A tyrosine on a helix, with a leucine and an aspartate nearby and a valine-bearing loop alongside, marks this site on a CBS domain from Hahella. The binder is a nanobody. All structures and outcomes here come from computation, not from measurement.

Target: MNADIKISDFMDTHPAFVAADASIIEAVDILLKKGISGAPVVNEHKHVIGFISEKDCIKKLLLSSYHCDAPATVGEVMHKATVTVDPEASIVDLANYMDDHRPKVYPVVDDGKLVGVISRTHVLMALKQKQLQCSQHS

Starting nanobody: EVQLVESGGGLVQPGGSLTLSCAASGFSISGYYMAWYRQAPGKKRELVAGIDRGGSARYMDSVKGRFTISRDNAKNSVYLQMNSLRAEDTAVYYCAAAEGSFAAPTYWGQGTLVTVSS

Predicted starting complex, target first:
């Protein structure tokens, strides 16, 4: 019997991240450079304290451009109640949780510390591999 | 203030039984996946058992048939009945609450020590 595919088997182990005291300009630079739609926000010990998305940045920068305000910090814009994922958990369990109204990218943490990110694409790759293994044995 | 407080740990002989309790305050467990983890000296913390909001339970292989997790949402409490205890079950046991079986815990207890020795 095959063991469950773990999140750590398919996660990105070198995730981009931002600090809460960084400006949203600095966060946008990271998102654009990496081609990603959002990133975990961490403290000085690399513990995840939130998540910031392109959508959050767009809304805030648009408002700031109308009033020429100083850029907000990541901490002021981020989602603080972020669902984080256990690296030893089953990818199938995460796949069952995902839907159109929930995040596409999740921080993976070990005792609160960021160790990776897992996206819808990573989950899809894992499910494809599982299907190919079933074909090999049938 | 959110708290998970474990109790029921102690010293027990091999083959014995022990019931761990976890009382939650500051939030309702009814919306959470509840779990017991353990950490033996020199080892990584590991998931022992979990129970979803509907009461469906999962167990690590080495404790299946010996341990039973249960929840009482009315008492805001979670329990771990441990039977046929072995020396390798010796660890600090932690209660945890998470958004689901996939999720890293949002809340942790302080832990209760279980020692199994003859």

Numbering runs sequentially along each chain, not by an antibody scheme. At the start, the binder's CDR3 lays F102 against target V83, D93, L94 and Y97, and E99 against V83. Binder F102 and A104 form main-chain hydrogen bonds with target D86 and T84 respectively. Target D93 takes a hydrogen bond from binder S101 and a salt bridge from R58 in CDR2, while framework R45 pairs with target D111.

Each step edits the baseline, the best nanobody so far.

## Step 1: R58L/S101D/F102N

With R58L/S101D/F102N, the design is predicted to bind far worse. No reliable pose emerges, so the reasons are inferred: target D93 loses its arginine partner and faces a like charge, while asparagine is a poor substitute for a ring lying on nonpolar surface.

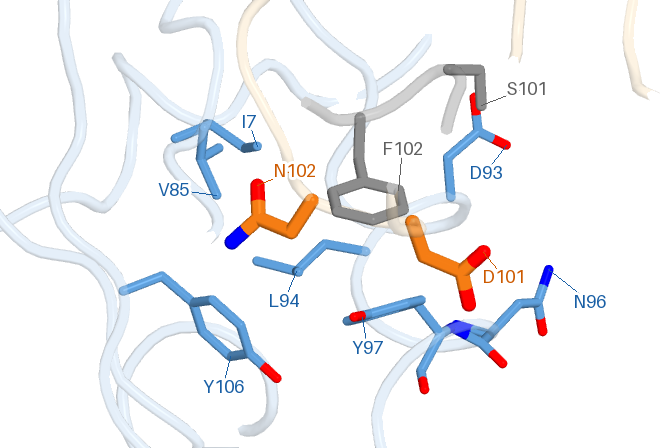
F102N and S101D overlaid on the earlier pose near target D93, L94 and Y97, with old side chains gray, new ones orange and target residues blue. Each close-up shows one of several predicted models, with close polar atoms joined by dashes; the text counts only contacts that most of the models share.

## Step 2: G54S/F102P

G54S/F102P is expected to give a much weaker binder, and its placement is uncertain. Binder G54 has no lasting contact to lose, whereas proline removes the ring that covers target V83, L94 and Y97. Neither edit is tested alone.

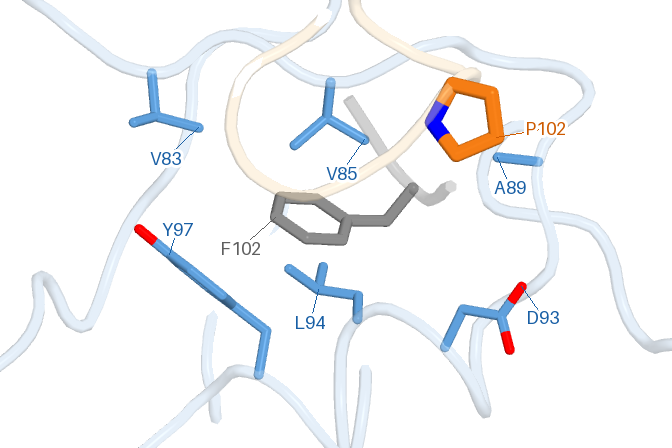
F102P overlaid on the earlier pose, among target V83, D93, L94 and Y97.

## Step 3: E99V/F102P

The modelled interface deteriorates sharply with E99V/F102P. Both original side chains touch target V83, and shrinking them together may leave too little contact, though there is no dependable pose to check.

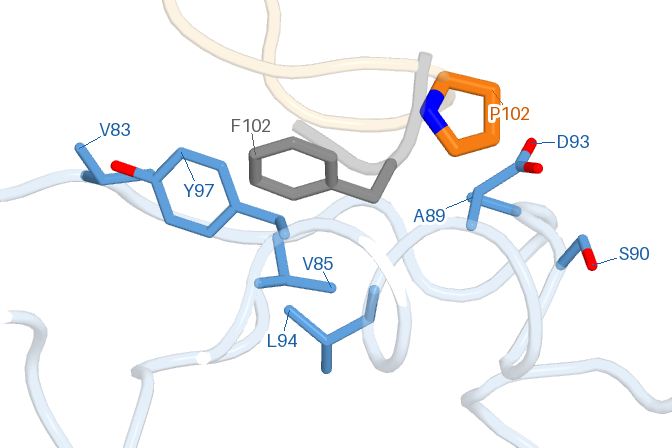
F102P superimposed on the earlier pose, beside target V83, V85, L94 and Y97.

## Step 4: S101W/F102P

The S101W/F102P variant is predicted to bind worse. It gives up the serine's hydrogen bond to target D93 and the phenylalanine's packing. The drop is smaller than with the earlier proline variants, so tryptophan may restore some surface, but the pose remains unresolved.

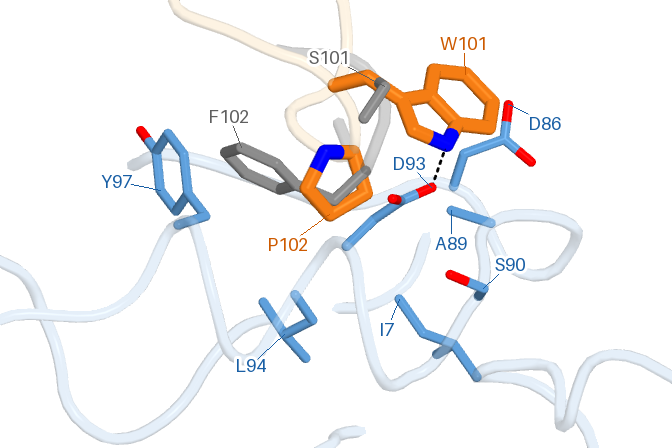
F102P and S101W with target D86, D93, L94 and Y97.

## Step 5: F102I/A104Q

A weaker binder is expected from F102I/A104Q, with no trustworthy pose. Isoleucine stays nonpolar but lacks a flat ring, and glutamine puts a long, flexible chain where alanine meets target T84. Either could disturb the fit.

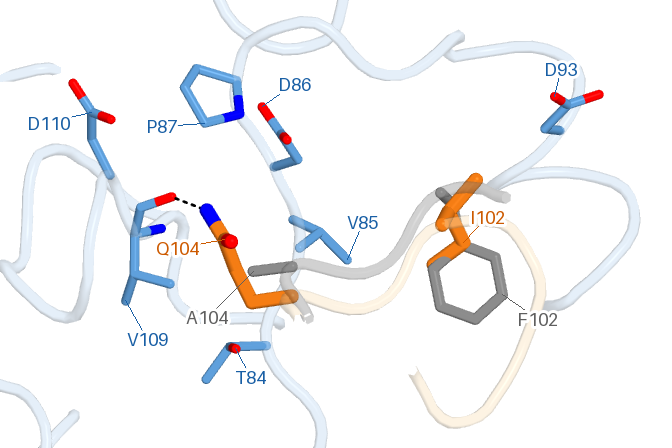
F102I and A104Q with target T84, V85, D86 and D93.

## Step 6: S101W/F102P/A104T

With S101W/F102P/A104T, the modelled interface improves, and this becomes the baseline. Binder W101 rests on target D93, while P102 keeps the main-chain bond to D86 and lies against D93, L94 and Y97. Binder T104 retains the main-chain pairing with target T84, adds hydrogen bonds to its backbone and side chain, and reaches V85 and D86. Elsewhere, binder K44 gains a salt bridge to target D110, and E99 touches and hydrogen-bonds to target Y97.

Only A104T separates this design from step 4, so threonine makes the difference in this setting, probably because its hydroxyl and methyl together fasten CDR3 to the target loop.

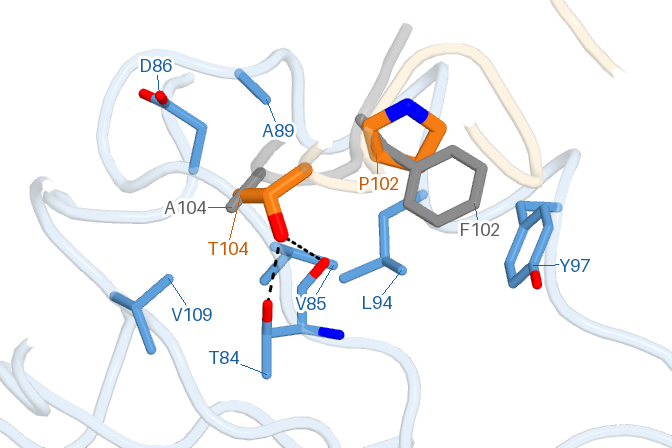
F102P and A104T with target T84, V85, D86, L94 and Y97.

## Step 7: S28T/E99V

S28T/E99V is expected to make a stronger binder, and both edits are kept. Binder V99 loses glutamate's hydrogen bond to target Y97 but still sits against V83 and Y97, a largely nonpolar spot that may suit valine better than a charge. Binder position 28 makes no stable contact either way, although its contribution cannot be excluded.

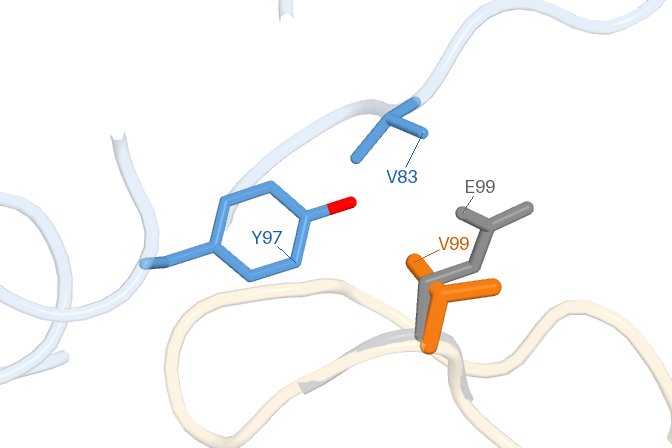
E99V beside target V83 and Y97.

## Step 8: G31D/A57T

Predicted binding is worse after G31D/A57T. Neither position engages the target before or after, so the effect appears indirect. Binder W101 gains a hydrogen bond to target D93, but V99 leaves target Y97 and P102 loses its main-chain bond to target D86.

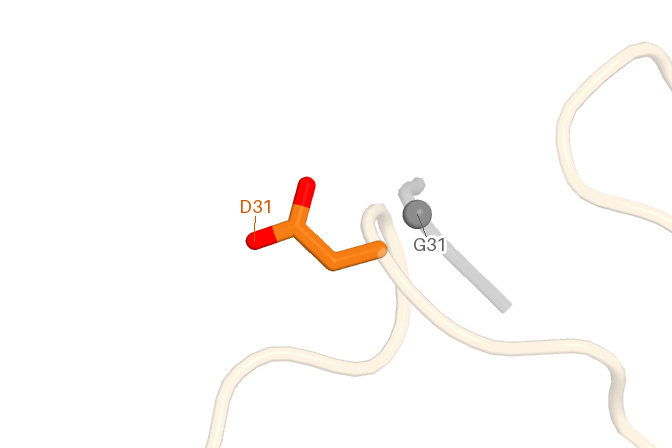
G31D, with no target residue near enough to draw.

## Step 9: G31D/Y33N

G31D/Y33N leaves predicted binding about the same, and the baseline stands. These CDR1 positions make no persistent contact with either their old or new side chains, which fits a neutral result.

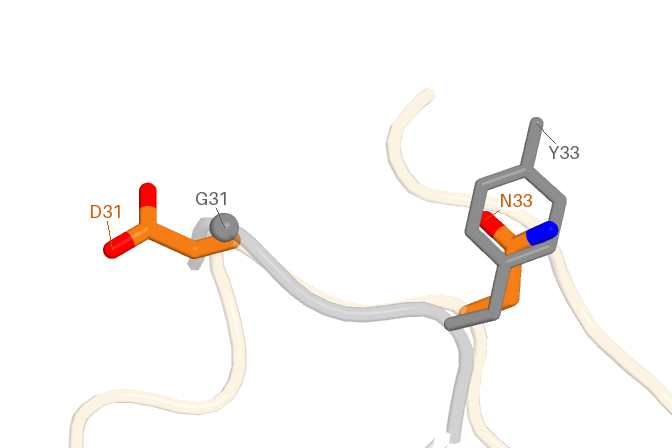
G31D and Y33N, with no target residue in drawing range.

## Step 10: W101S/P102F

The reversion W101S/P102F is predicted to bind far worse. Serine recovers its hydrogen bond to target D93, and phenylalanine covers V85, D93, L94 and Y97 while keeping the main-chain bond to D86. These contacts do not explain the loss. Tryptophan's bulk or proline's rigidity may matter in a loop that now carries V99 and T104.

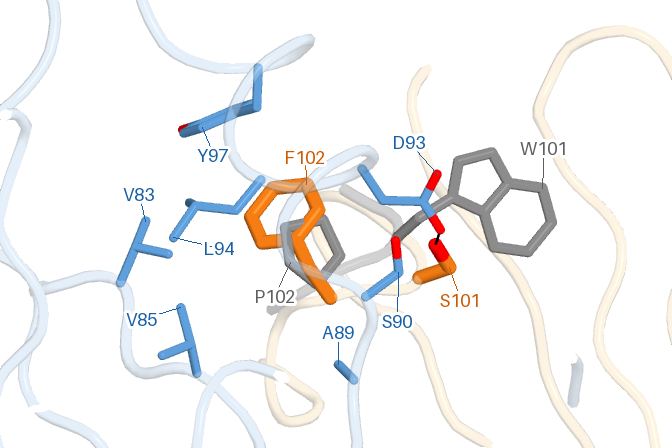
P102F and W101S with target V85, D93, L94 and Y97.

## Step 11: W101Y/A103L/T104N

Under W101Y/A103L/T104N, the modelled interface deteriorates greatly. Binder Y101 adds a hydrogen bond to target D93, and L103 presses on target V83, Y97 and Y106, where alanine only grazed the loop. Binder N104 hydrogen-bonds to target T84 and the backbones of V85 and V109. However, V99 loses target Y97 and P102 loses its bond to target D86, suggesting that the new contacts come at the expense of CDR3's seating.

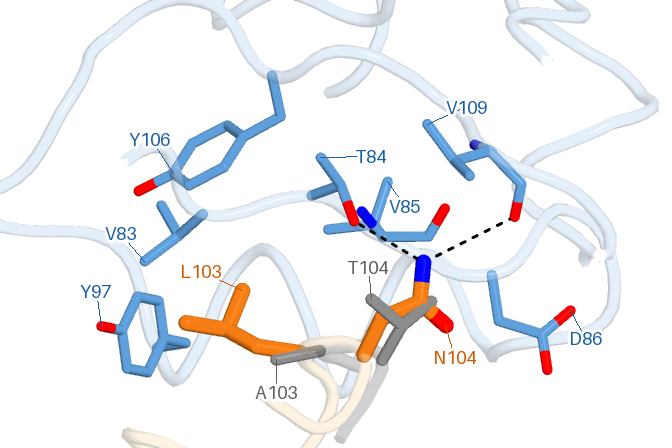
T104N and A103L with target V83, T84, Y97, Y106 and V109.

## Step 12: R58L/V99L

R58L/V99L is expected to yield a far weaker binder. Leucine at 58 forfeits the salt bridge to target D93, and the nanobody adopts a different pose. Binder L99 now bonds to the backbone of target D86 and lies on D93, L94 and Y97, the role P102 has in the baseline. The lost charge, the larger side chain or both may drive this shift.

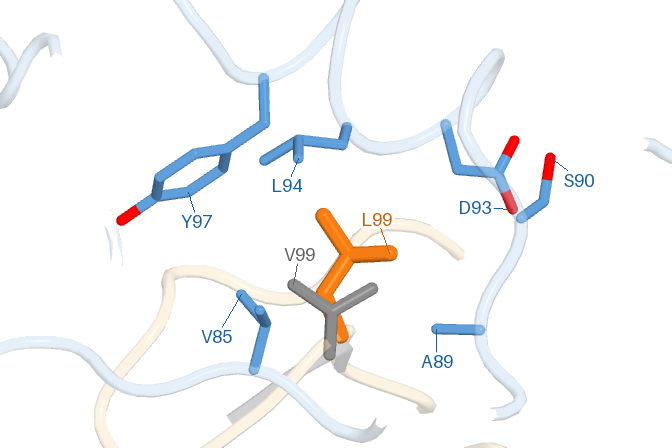
V99L, with the old binder overlaid on the new pose, near target D93, L94 and Y97.

## Step 13: G31D/A98L

The G31D/A98L variant is predicted to bind better and becomes the baseline. Neither position holds a contact before or after, so the interface offers no direct explanation. Since G31D also appears in steps 8 and 9 without a gain, leucine may be helping to shape the base of CDR3, but it is never tested alone.

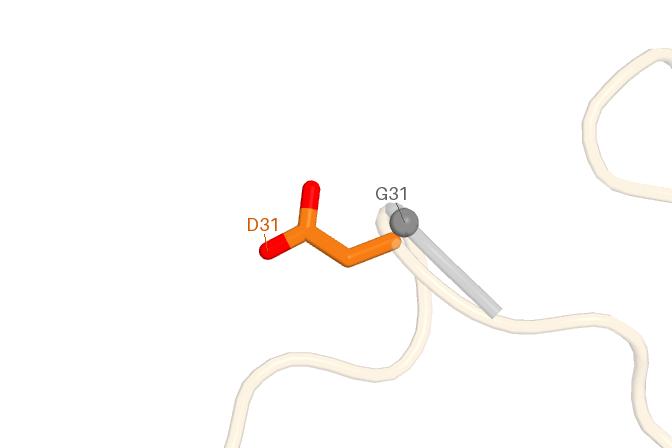
G31D, with no target residue close enough to show.

## Step 14: R58T/W101Y/T104Y

A much weaker binder is expected from R58T/W101Y/T104Y, and it cannot be placed reliably. The edits remove the salt bridge to target D93, shrink the ring beside it, and put a bulky group where threonine bonds to target T84. Any of these could contribute.

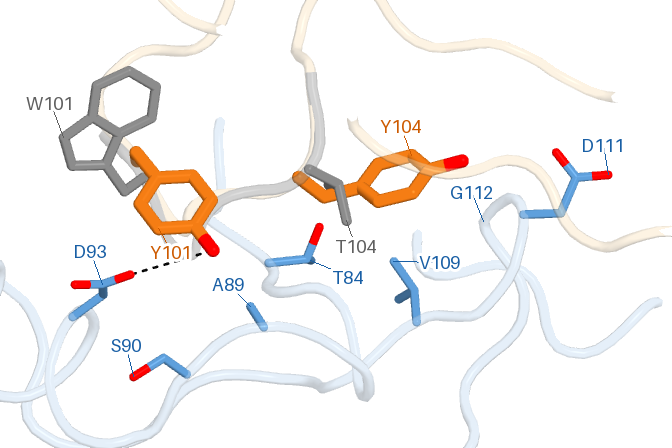
T104Y and W101Y with target T84, D93 and V109.

## Step 15: P102F/T104P

With P102F/T104P, the design is predicted to bind far worse and finds no convincing pose. Proline at 104 has neither a hydroxyl nor a backbone NH, which probably undermines pairing with target T84. Phenylalanine at 102 also removes a constraint on the loop beside target D86.

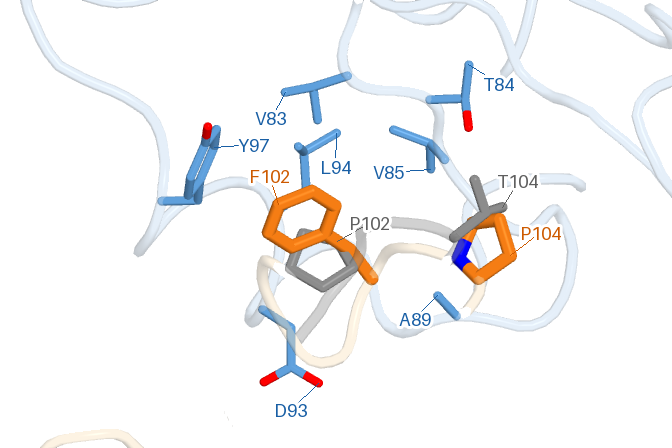
P102F and T104P with target T84, V85, L94 and Y97.

## Step 16: R58Y/G100L

The modelled interface deteriorates severely with R58Y/G100L, leaving the pose in doubt. Tyrosine cannot supply arginine's charge to target D93. Binder G100 only brushes target Y97, and leucine there may crowd the site or resist a turn that glycine allows.

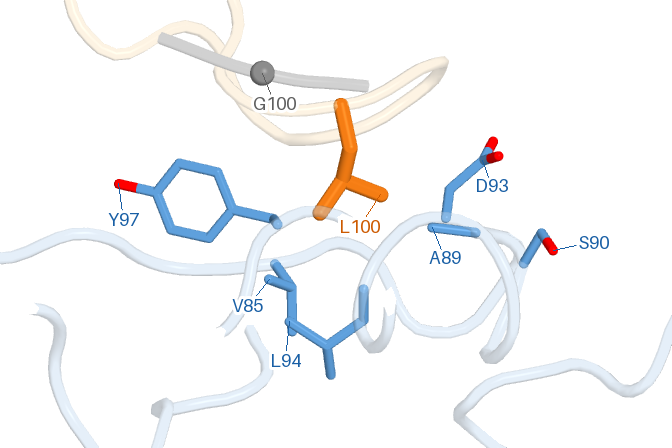
G100L with target V85, D93, L94 and Y97.

## The resulting design

The best design is that of step 13, carrying S28T/G31D/A98L/E99V/S101W/F102P/A104T. It is predicted to bind far better than the start, although confidence in its interface is only moderate.

Final nanobody: EVQLVESGGGLVQPGGSLTLSCAASGFTISDYYMAWYRQAPGKKRELVAGIDRGGSARYMDSVKGRFTISRDNAKNSVYLQMNSLRAEDTAVYYCAALVGWPATPTYWGQGTLVTVSS

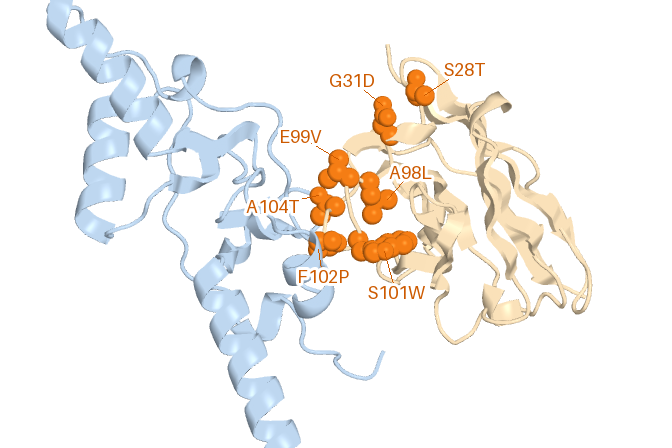
The whole final complex, with the target pale blue, the binder pale orange and side chains that differ from the start as orange spheres.

## What this target wants

The predictions favor a CDR3 that pairs its backbone with target T84 and D86 while covering V83, L94 and Y97. The clearest preference is for a small hydrogen-bonding side chain, threonine, at binder position 104. Alongside it, a broad tryptophan at 101 and a rigid proline at 102 are favored as a pair, and a compact valine fits at 99. Positive charges at binder R58 and K44 meet target D93 and D110.

The predictions argue against replacing R58, since every such variant fares far worse, though always with other edits present. The same caveat applies to larger residues or proline at 104, and to leucine at 99, 100 or 103. They also disfavor extra side-chain contacts gained at the cost of the main-chain bond to target D86.